# Mutating a nanobody against an actinomycete acyl carrier protein

The starting design was a 121-residue nanobody set against a largely helical face of a type II acyl carrier protein from Actinomycetes.

Target sequence: MTQAPLDVRAQTARLVVEVVTEILPGVDPQLIGGKRHLKDLGADSVDRVEIIAALLDRTRVDAPMSDFSDLPDIDSLIDFLSGAPR

Starting nanobody: QVQLVESGGGLVQPGGSLRLSCAASGIDSIIVYAGWYRQAPGKQRELVARSLISIGTVYADSVKGRFTISRDNDKSTVYLQMNSLKPEDTAVYYCNIIIYSRDTDSVTNSWGQGTQVTVSS

Backbone model:
């Protein structure tokens, strides 16, 4: 049965934390957010691509990888994934 | 653009084995995501197996224990080893690869052209 709408942004934010901690296990989960960039958490270029690939796979968002290259921070990443077509 | 070369399909009897290959071109390329999908006539394309660098491998329930995804980093190639094949495995198999190129600092998400696998008596 249909439930009250869930906060898609909050669900997306939790998923981002899950994926980042799986790929960067030493990162404090409380730091995964806000105006920080993934590189500020120690992600190199390969780590960032893996994070995005995992997020696209889990969210089923229909967006090319290039849409993510100019996102300035993790809030922007969460916003993009929350609002993108599936 | 990254070009993918798929091979290894064909006709095999039930219980047989095939090894699919998907080779990516590029000297300084890192395979970040590799997936094998299949599509049988009249059915939707389905995930068979996928692999990431740090996150664990996932298999479709129908192929667990029979199929194995693997990679050879020296050859920039992804494999699907298919054992104990059944008629239900008959489909066109596609590879999907996400590659990071250090030379161009770019990422490419590519699909192969598909290779037919037919399991028939």
């Amino acid at each position: 049965m249909t439930q009250a709408p869930l906060d898609v942004r909050a669900q997306t934010a939790r998923l981002v934390v899950e994926v980042v901690t799986e790929i960067l296990p030493g990162v404090d989960p409380q730091l995964i957010g806000g105006k920080r960039h993934l590189k500020d958490l120690g992600a190199d270029s390969v780590d960032r691509v893996e994070i995005i690939a995992a997020l696209l796979d889990r969210t089923r968002v229909d967006a090319p990888m290039s849409d993510f290259s100019d996102l300035p921070d993790i809030d922007s990443l969460i916003d993009f994934l929350s609002g993108a077509p599936r | 653009q990254v070009q993918l070369v798929e091979s290894g399909g064909g006709l095999v009897q039930p219980g047989g084995s095939l090894r699919l290959s998907c080779a990516a071109s590029g000297i300084d390329s890192i395979i970040v995501y590799a997936g094998w999908y299949r599509q049988a006539p009249g059915k939707q394309r389905e995930l068979v197996a996928r692999s990431l660098i740090s996150i664990g491998t996932v298999y479709a329930d129908s192929v667990k224990g029979r199929f194995t995804i693997s990679r050879d980093n020296d050859k920039s190639t992804v494999y699907l080893q298919m054992n104990s094949l059944k008629p239900e495995d008959t489909a066109v198999y596609y590879c999907n690869i996400i590659i990071y190129s250090r030379d161009t600092d770019s990422v490419t998400n590519s699909w192969g052209q598909g290779t037919q696998v037919t399991v028939s008596s």

Residues are numbered sequentially along each chain, without an antibody numbering scheme. All structures here, and all gains, losses and ties, are computed estimates rather than measurements.

The nanobody used all three of its binding loops. CDR1 lay against the target's V46, V49, E50 and D57. CDR2 reached from D57 across A54 and E50 to E22 and I23, while CDR3 covered S45, V46, V49 and M65. Each round mutated the reference, meaning the best design up to that point.

## Round 1: V32L

With V32L, predicted binding fell sharply. The nanobody's V32, in CDR1, had packed against the target's V49 and E50, and the variant could not be placed reliably. Leucine reaches farther than valine and may have crowded a snug site.

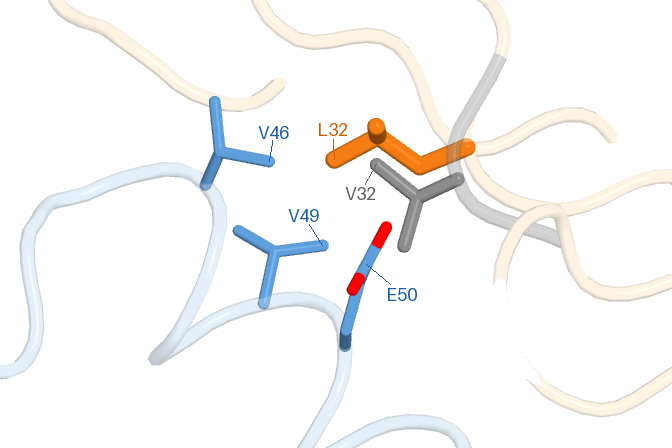
V32L beside the target's V46, V49 and E50, with the old side chain gray, the new one orange and target residues blue. In every panel, a dashed line is a polar contact in that particular model; only those that persist from model to model count as bonds in the text.

## Round 2: I55Y

The I55Y variant was expected to bind far more weakly than the reference. In CDR2, I55 had rested on the target's E22 and I23 and hydrogen-bonded to E50 through its backbone. No dependable pose emerged with tyrosine, whose rigid ring was perhaps too bulky there.

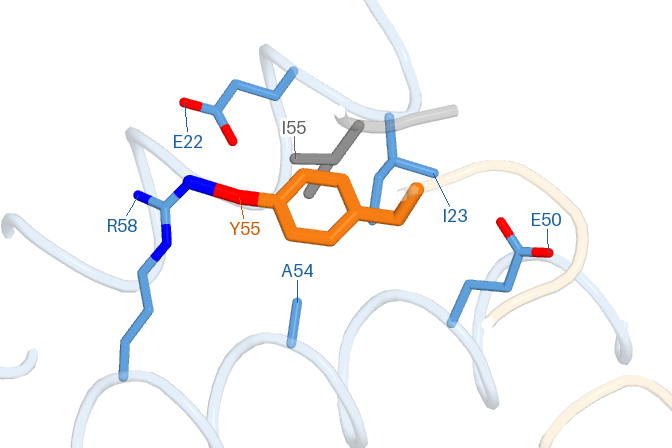
I55Y with the target's E22, I23, E50, A54 and R58.

## Round 3: I99L

Built from the starting design, I99L was the stronger predicted binder and became the reference. Neither side chain at this CDR3 position touched the target consistently. Elsewhere, the nanobody's I30 and R50 stopped packing on the target's V46 and D57, respectively. The contacts did not explain the gain.

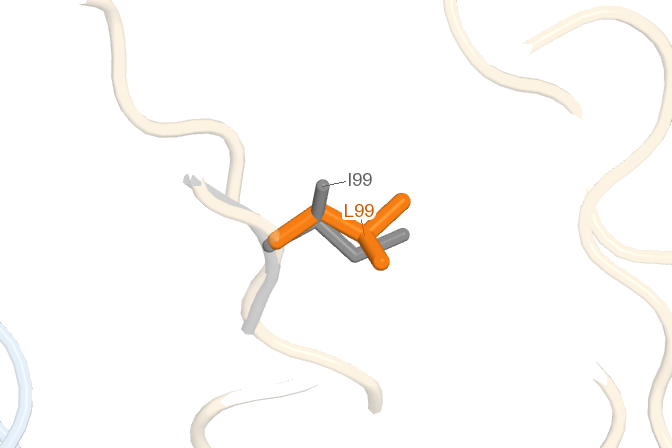
I99L, with no target residue near enough to draw.

## Round 4: S54G

Modelling S54G suggested much poorer binding. The CDR2 serine had packed on the target's I23 and held E50 with both a backbone and a side-chain hydrogen bond. The variant's position was uncertain. Glycine removes the side chain and loosens the backbone, which may have unsettled the loop.

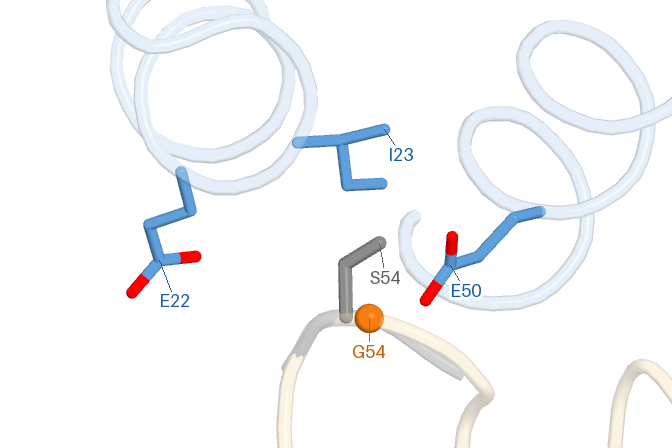
S54G overlaid on the reference pose, near the target's E22, I23 and E50.

## Round 5: G56K

For G56K, computed binding moved steeply downward. The nanobody's G56 had no lasting target contact, and the variant found no reliable pose, so contacts offered no explanation. Glycine tolerates unusual backbone angles, and CDR2 may have needed that freedom.

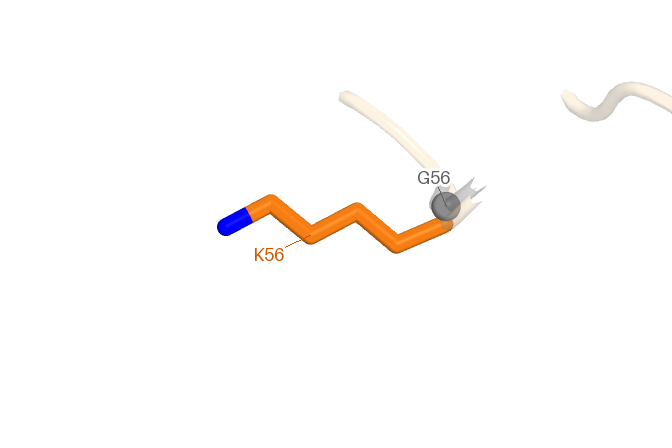
G56K overlaid on the reference pose, with no target residue in range.

## Round 6: Y33S, R50E and R102M

The variant carrying Y33S, R50E and R102M was predicted to bind far more weakly. The nanobody's Y33 had packed on and hydrogen-bonded to the target's D57. R50 had formed a salt bridge with D57, though near the target's like-charged R58, and R102 had only grazed V46. No trustworthy pose remained. Glutamate facing D57 was plausibly repulsive, but no mutation was tested alone.

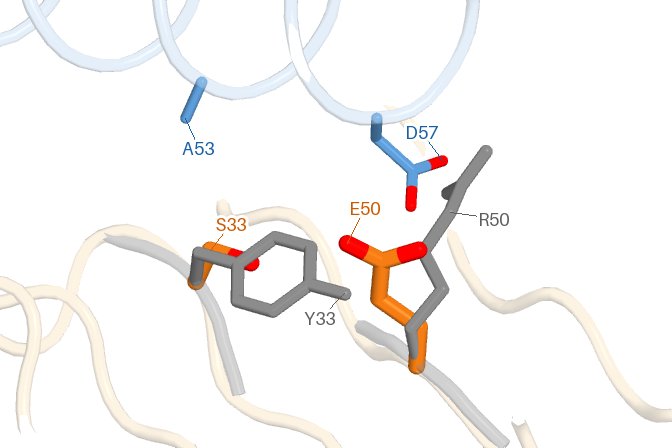
R50E and Y33S overlaid on the reference pose, by the target's A53 and D57.

## Round 7: Y100H

Y100H, made from the same reference, was much the weaker binder in the prediction. The CDR3 tyrosine had covered the target's S45, V46 and V49, and the variant did not settle convincingly. Histidine's smaller, more polar ring was probably a poor match for the two valines.

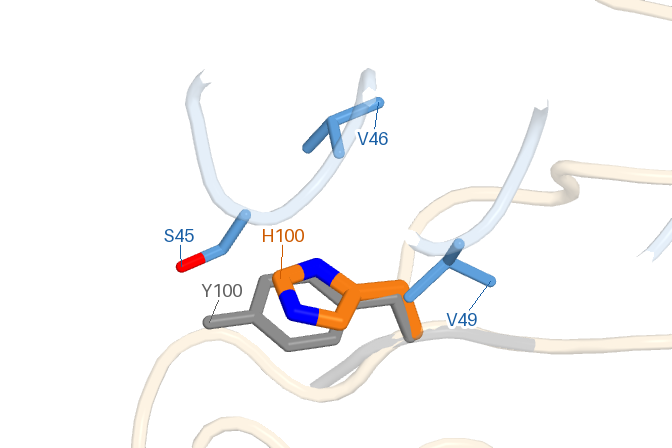
Y100H overlaid on the reference pose, with the target's S45, V46 and V49.

## Round 8: Y33K, L52Y and T104S

Modelling Y33K, L52Y and T104S together suggested better binding, and all three were carried forward. The nanobody's K33 still packed on the target's D57 but exchanged a hydrogen bond for a salt bridge. Y52 kept leucine's contacts with E50 and A54, extended to A53 and hydrogen-bonded to D57. Position 104 made no steady contact either way.

The nanobody's R50 also regained its packing on D57 and no longer lay close to R58, while I53 lost packing against E50. Surrounding the acidic D57 with positive charges and a hydroxyl probably helped, although no single mutation could be credited.

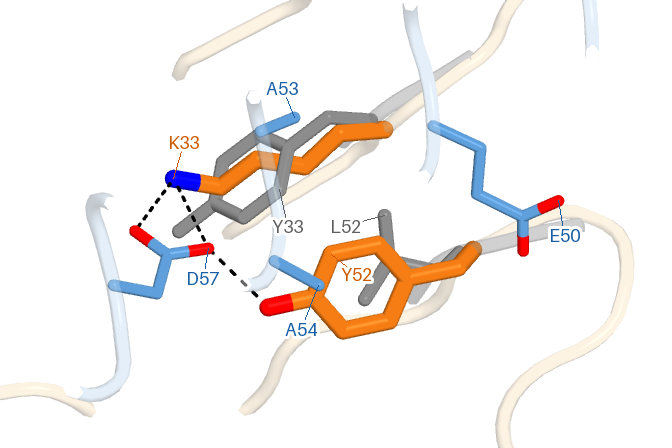
L52Y and Y33K facing the target's E50, A53, A54 and D57.

## Round 9: S54D

S54D sent predicted binding far below the reference. Serine's packing on the target's I23 and hydrogen bonds to E50 gave way to an uncertain pose. Aspartate brought negative charge close to the target's E22 and E50, making repulsion a likely cause.

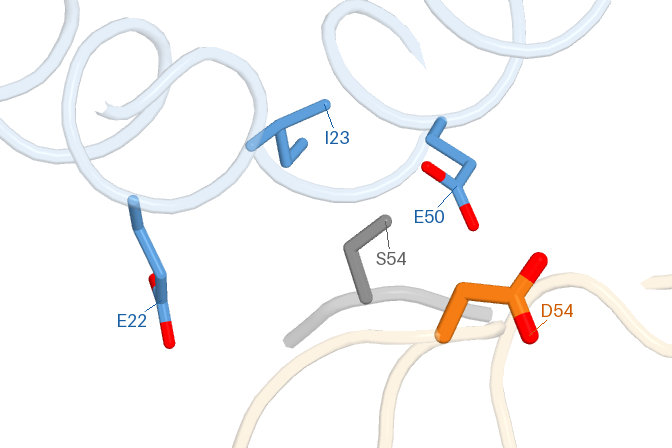
S54D near the target's E22, I23 and E50.

## Round 10: V32T, K33R and Y52S

The combination of V32T, K33R and Y52S was expected to bind much more weakly. The nanobody's V32 had packed on the target's V49 and E50, while K33 and Y52 had both bonded to D57. The variant lacked a reliable placement. Arginine preserved the charge, but threonine added polarity and serine removed the ring covering A53 and A54. Their separate effects were unknown.

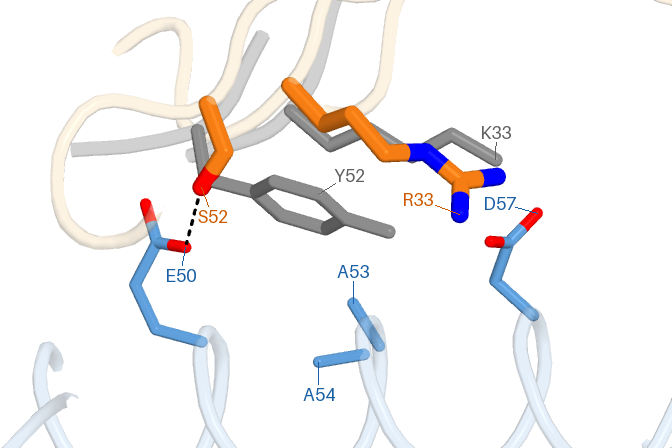
Y52S and K33R with the target's E50, A53, A54 and D57.

## Round 11: K33A, I53V and I55V

Adding K33A, I53V and I55V to the reference gave a far weaker predicted binder. Alanine could not replace the nanobody's K33 salt bridge to the target's D57. I53 and I55 had both bonded to E50 through the backbone, with I55 also touching I23. No dependable pose was found, and lost charge or shorter side chains could have been responsible.

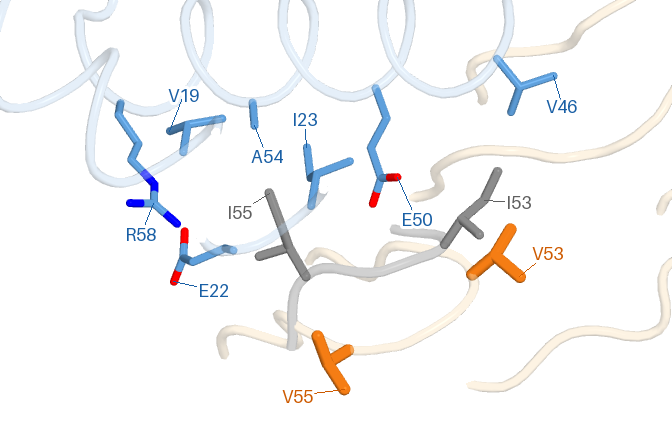
I55V and I53V overlaid on the reference pose, among target residues including I23, V46 and E50.

## Round 12: K33Y, I98V and V107L

Calculations on K33Y, I98V and V107L pointed to much poorer binding, again without a secure pose. Restoring tyrosine removed the K33 salt bridge to the target's D57. In CDR3, I98 had only brushed the target's V49 and A53, whereas V107 had packed on V49 and M65. Tyrosine had served at position 33 earlier, though with different neighbors, so the cause stayed open.

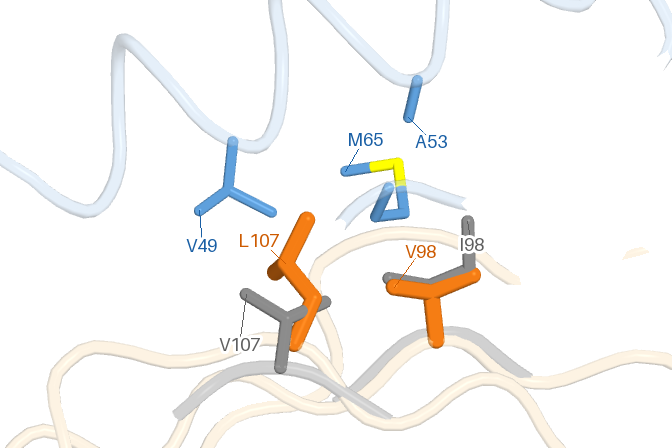
V107L and I98V overlaid on the reference pose, beside the target's V49, A53 and M65.

## Round 13: R50K

With R50K, predicted binding went down. Lysine at this CDR2 position kept the salt bridge to the target's D57 but lost arginine's packing there, and the nanobody's K33 lost its packing on D57 too. Arginine's broad, flat tip apparently contributed fit as well as charge.

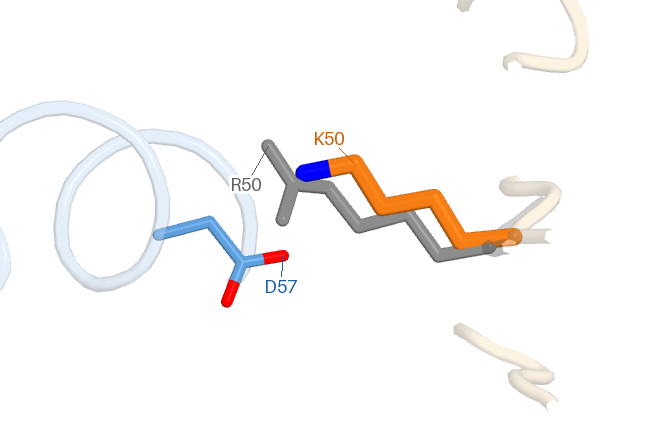
R50K next to the target's D57.

## Round 14: Y100W

The Y100W variant was expected to bind far less well than the reference. Tyrosine had lain across the target's S45, V46 and V49, and tryptophan yielded no reliable pose. Since both smaller and larger rings fared badly, this patch seemed to favor tyrosine's particular size and shape.

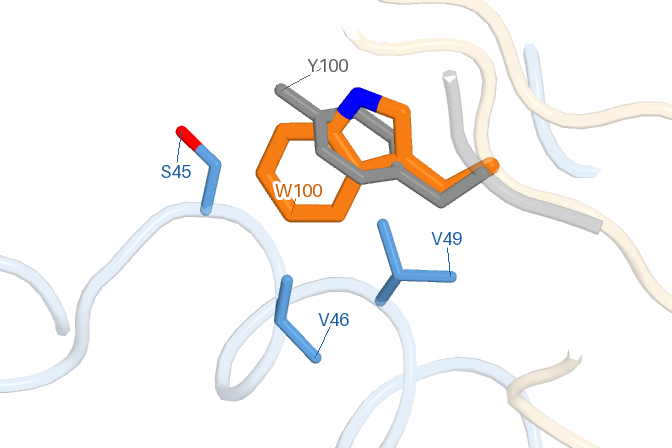
Y100W overlaid on the reference pose, against the target's S45, V46 and V49.

## Round 15: S54K

S54K produced a stronger predicted binder and became the reference. Lysine gave up serine's side-chain hydrogen bond to the target's E50 but kept the backbone bond and the packing on I23. It also reached the target's D47 to form a salt bridge. Together with the glycine and aspartate results, this suggested that the acidic surroundings rewarded a long, positive side chain.

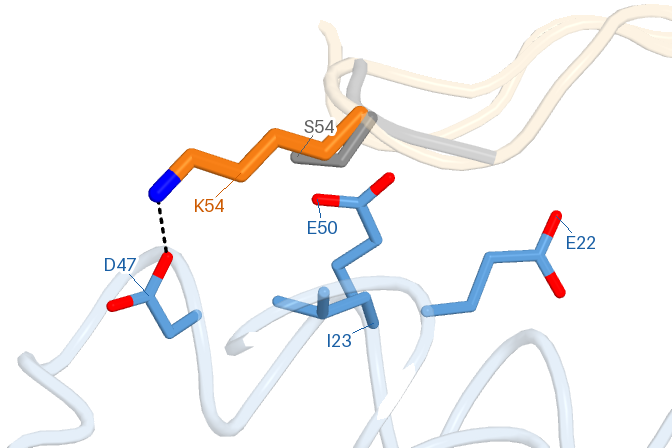
S54K with the target's E22, I23, D47 and E50.

## Round 16: I53Y

Modelling I53Y suggested poorer binding. The CDR2 backbone still hydrogen-bonded to the target's E50, and tyrosine added packing on V46. The contacts did not account for the decline, a reminder that an extra contact need not improve a design.

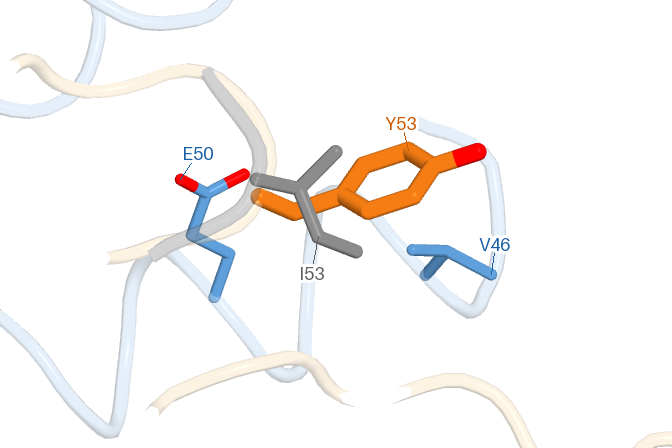
I53Y beside the target's V46 and E50.

## Round 17: I55L

I55L left predicted binding about level, and the reference was kept. Leucine preserved the packing on the target's E22 and I23 and the backbone bond to E50, and also packed on E50. Unlike tyrosine, it matches isoleucine in size and aliphatic character, which probably explained the tolerance.

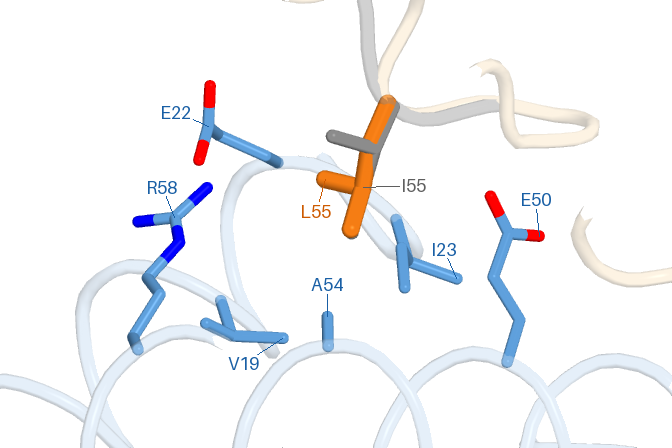
I55L among the target's V19, E22, I23, E50, A54 and R58.

## The final design and the target's preferences

The best design came from round 15 and carried Y33K, L52Y, S54K, I99L and T104S. Its interface was modelled with confidence, and its predicted binding was far better than at the start.

Final nanobody: QVQLVESGGGLVQPGGSLRLSCAASGIDSIIVKAGWYRQAPGKQRELVARSYIKIGTVYADSVKGRFTISRDNDKSTVYLQMNSLKPEDTAVYYCNIILYSRDSDSVTNSWGQGTQVTVSS

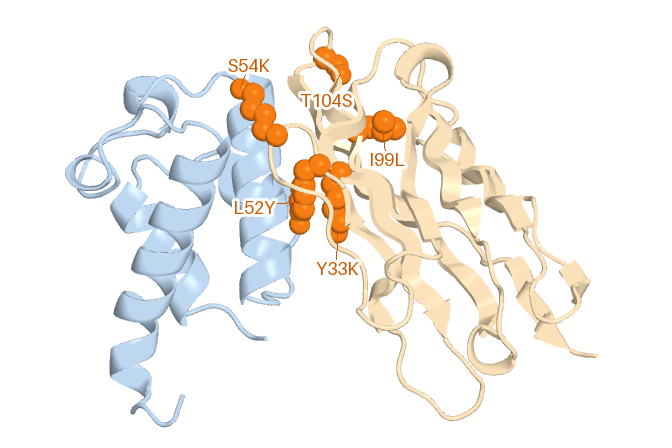
The final complex, with the target pale blue, the nanobody pale orange and side chains that differ from the start shown as orange spheres.

The predictions favored positive and hydrogen-bonding partners for the target's acidic residues. The nanobody's K33, R50 and Y52 converged on D57, with arginine preferred to lysine at position 50. K54 paired with the target's D47, and the backbone of nanobody residues 53 to 55 held E50.

The nonpolar patches favored a close fit: valine at nanobody position 32 against V49, tyrosine at 100 over V46 and V49, and isoleucine or leucine at 55 against I23. V107 covered the target's V49 and M65, though it was never varied alone.

The predictions argued against acidic side chains facing this acidic surface, against glycine at nanobody position 54 or lysine at 56, and against larger side chains at 32, 53, 55 and 100.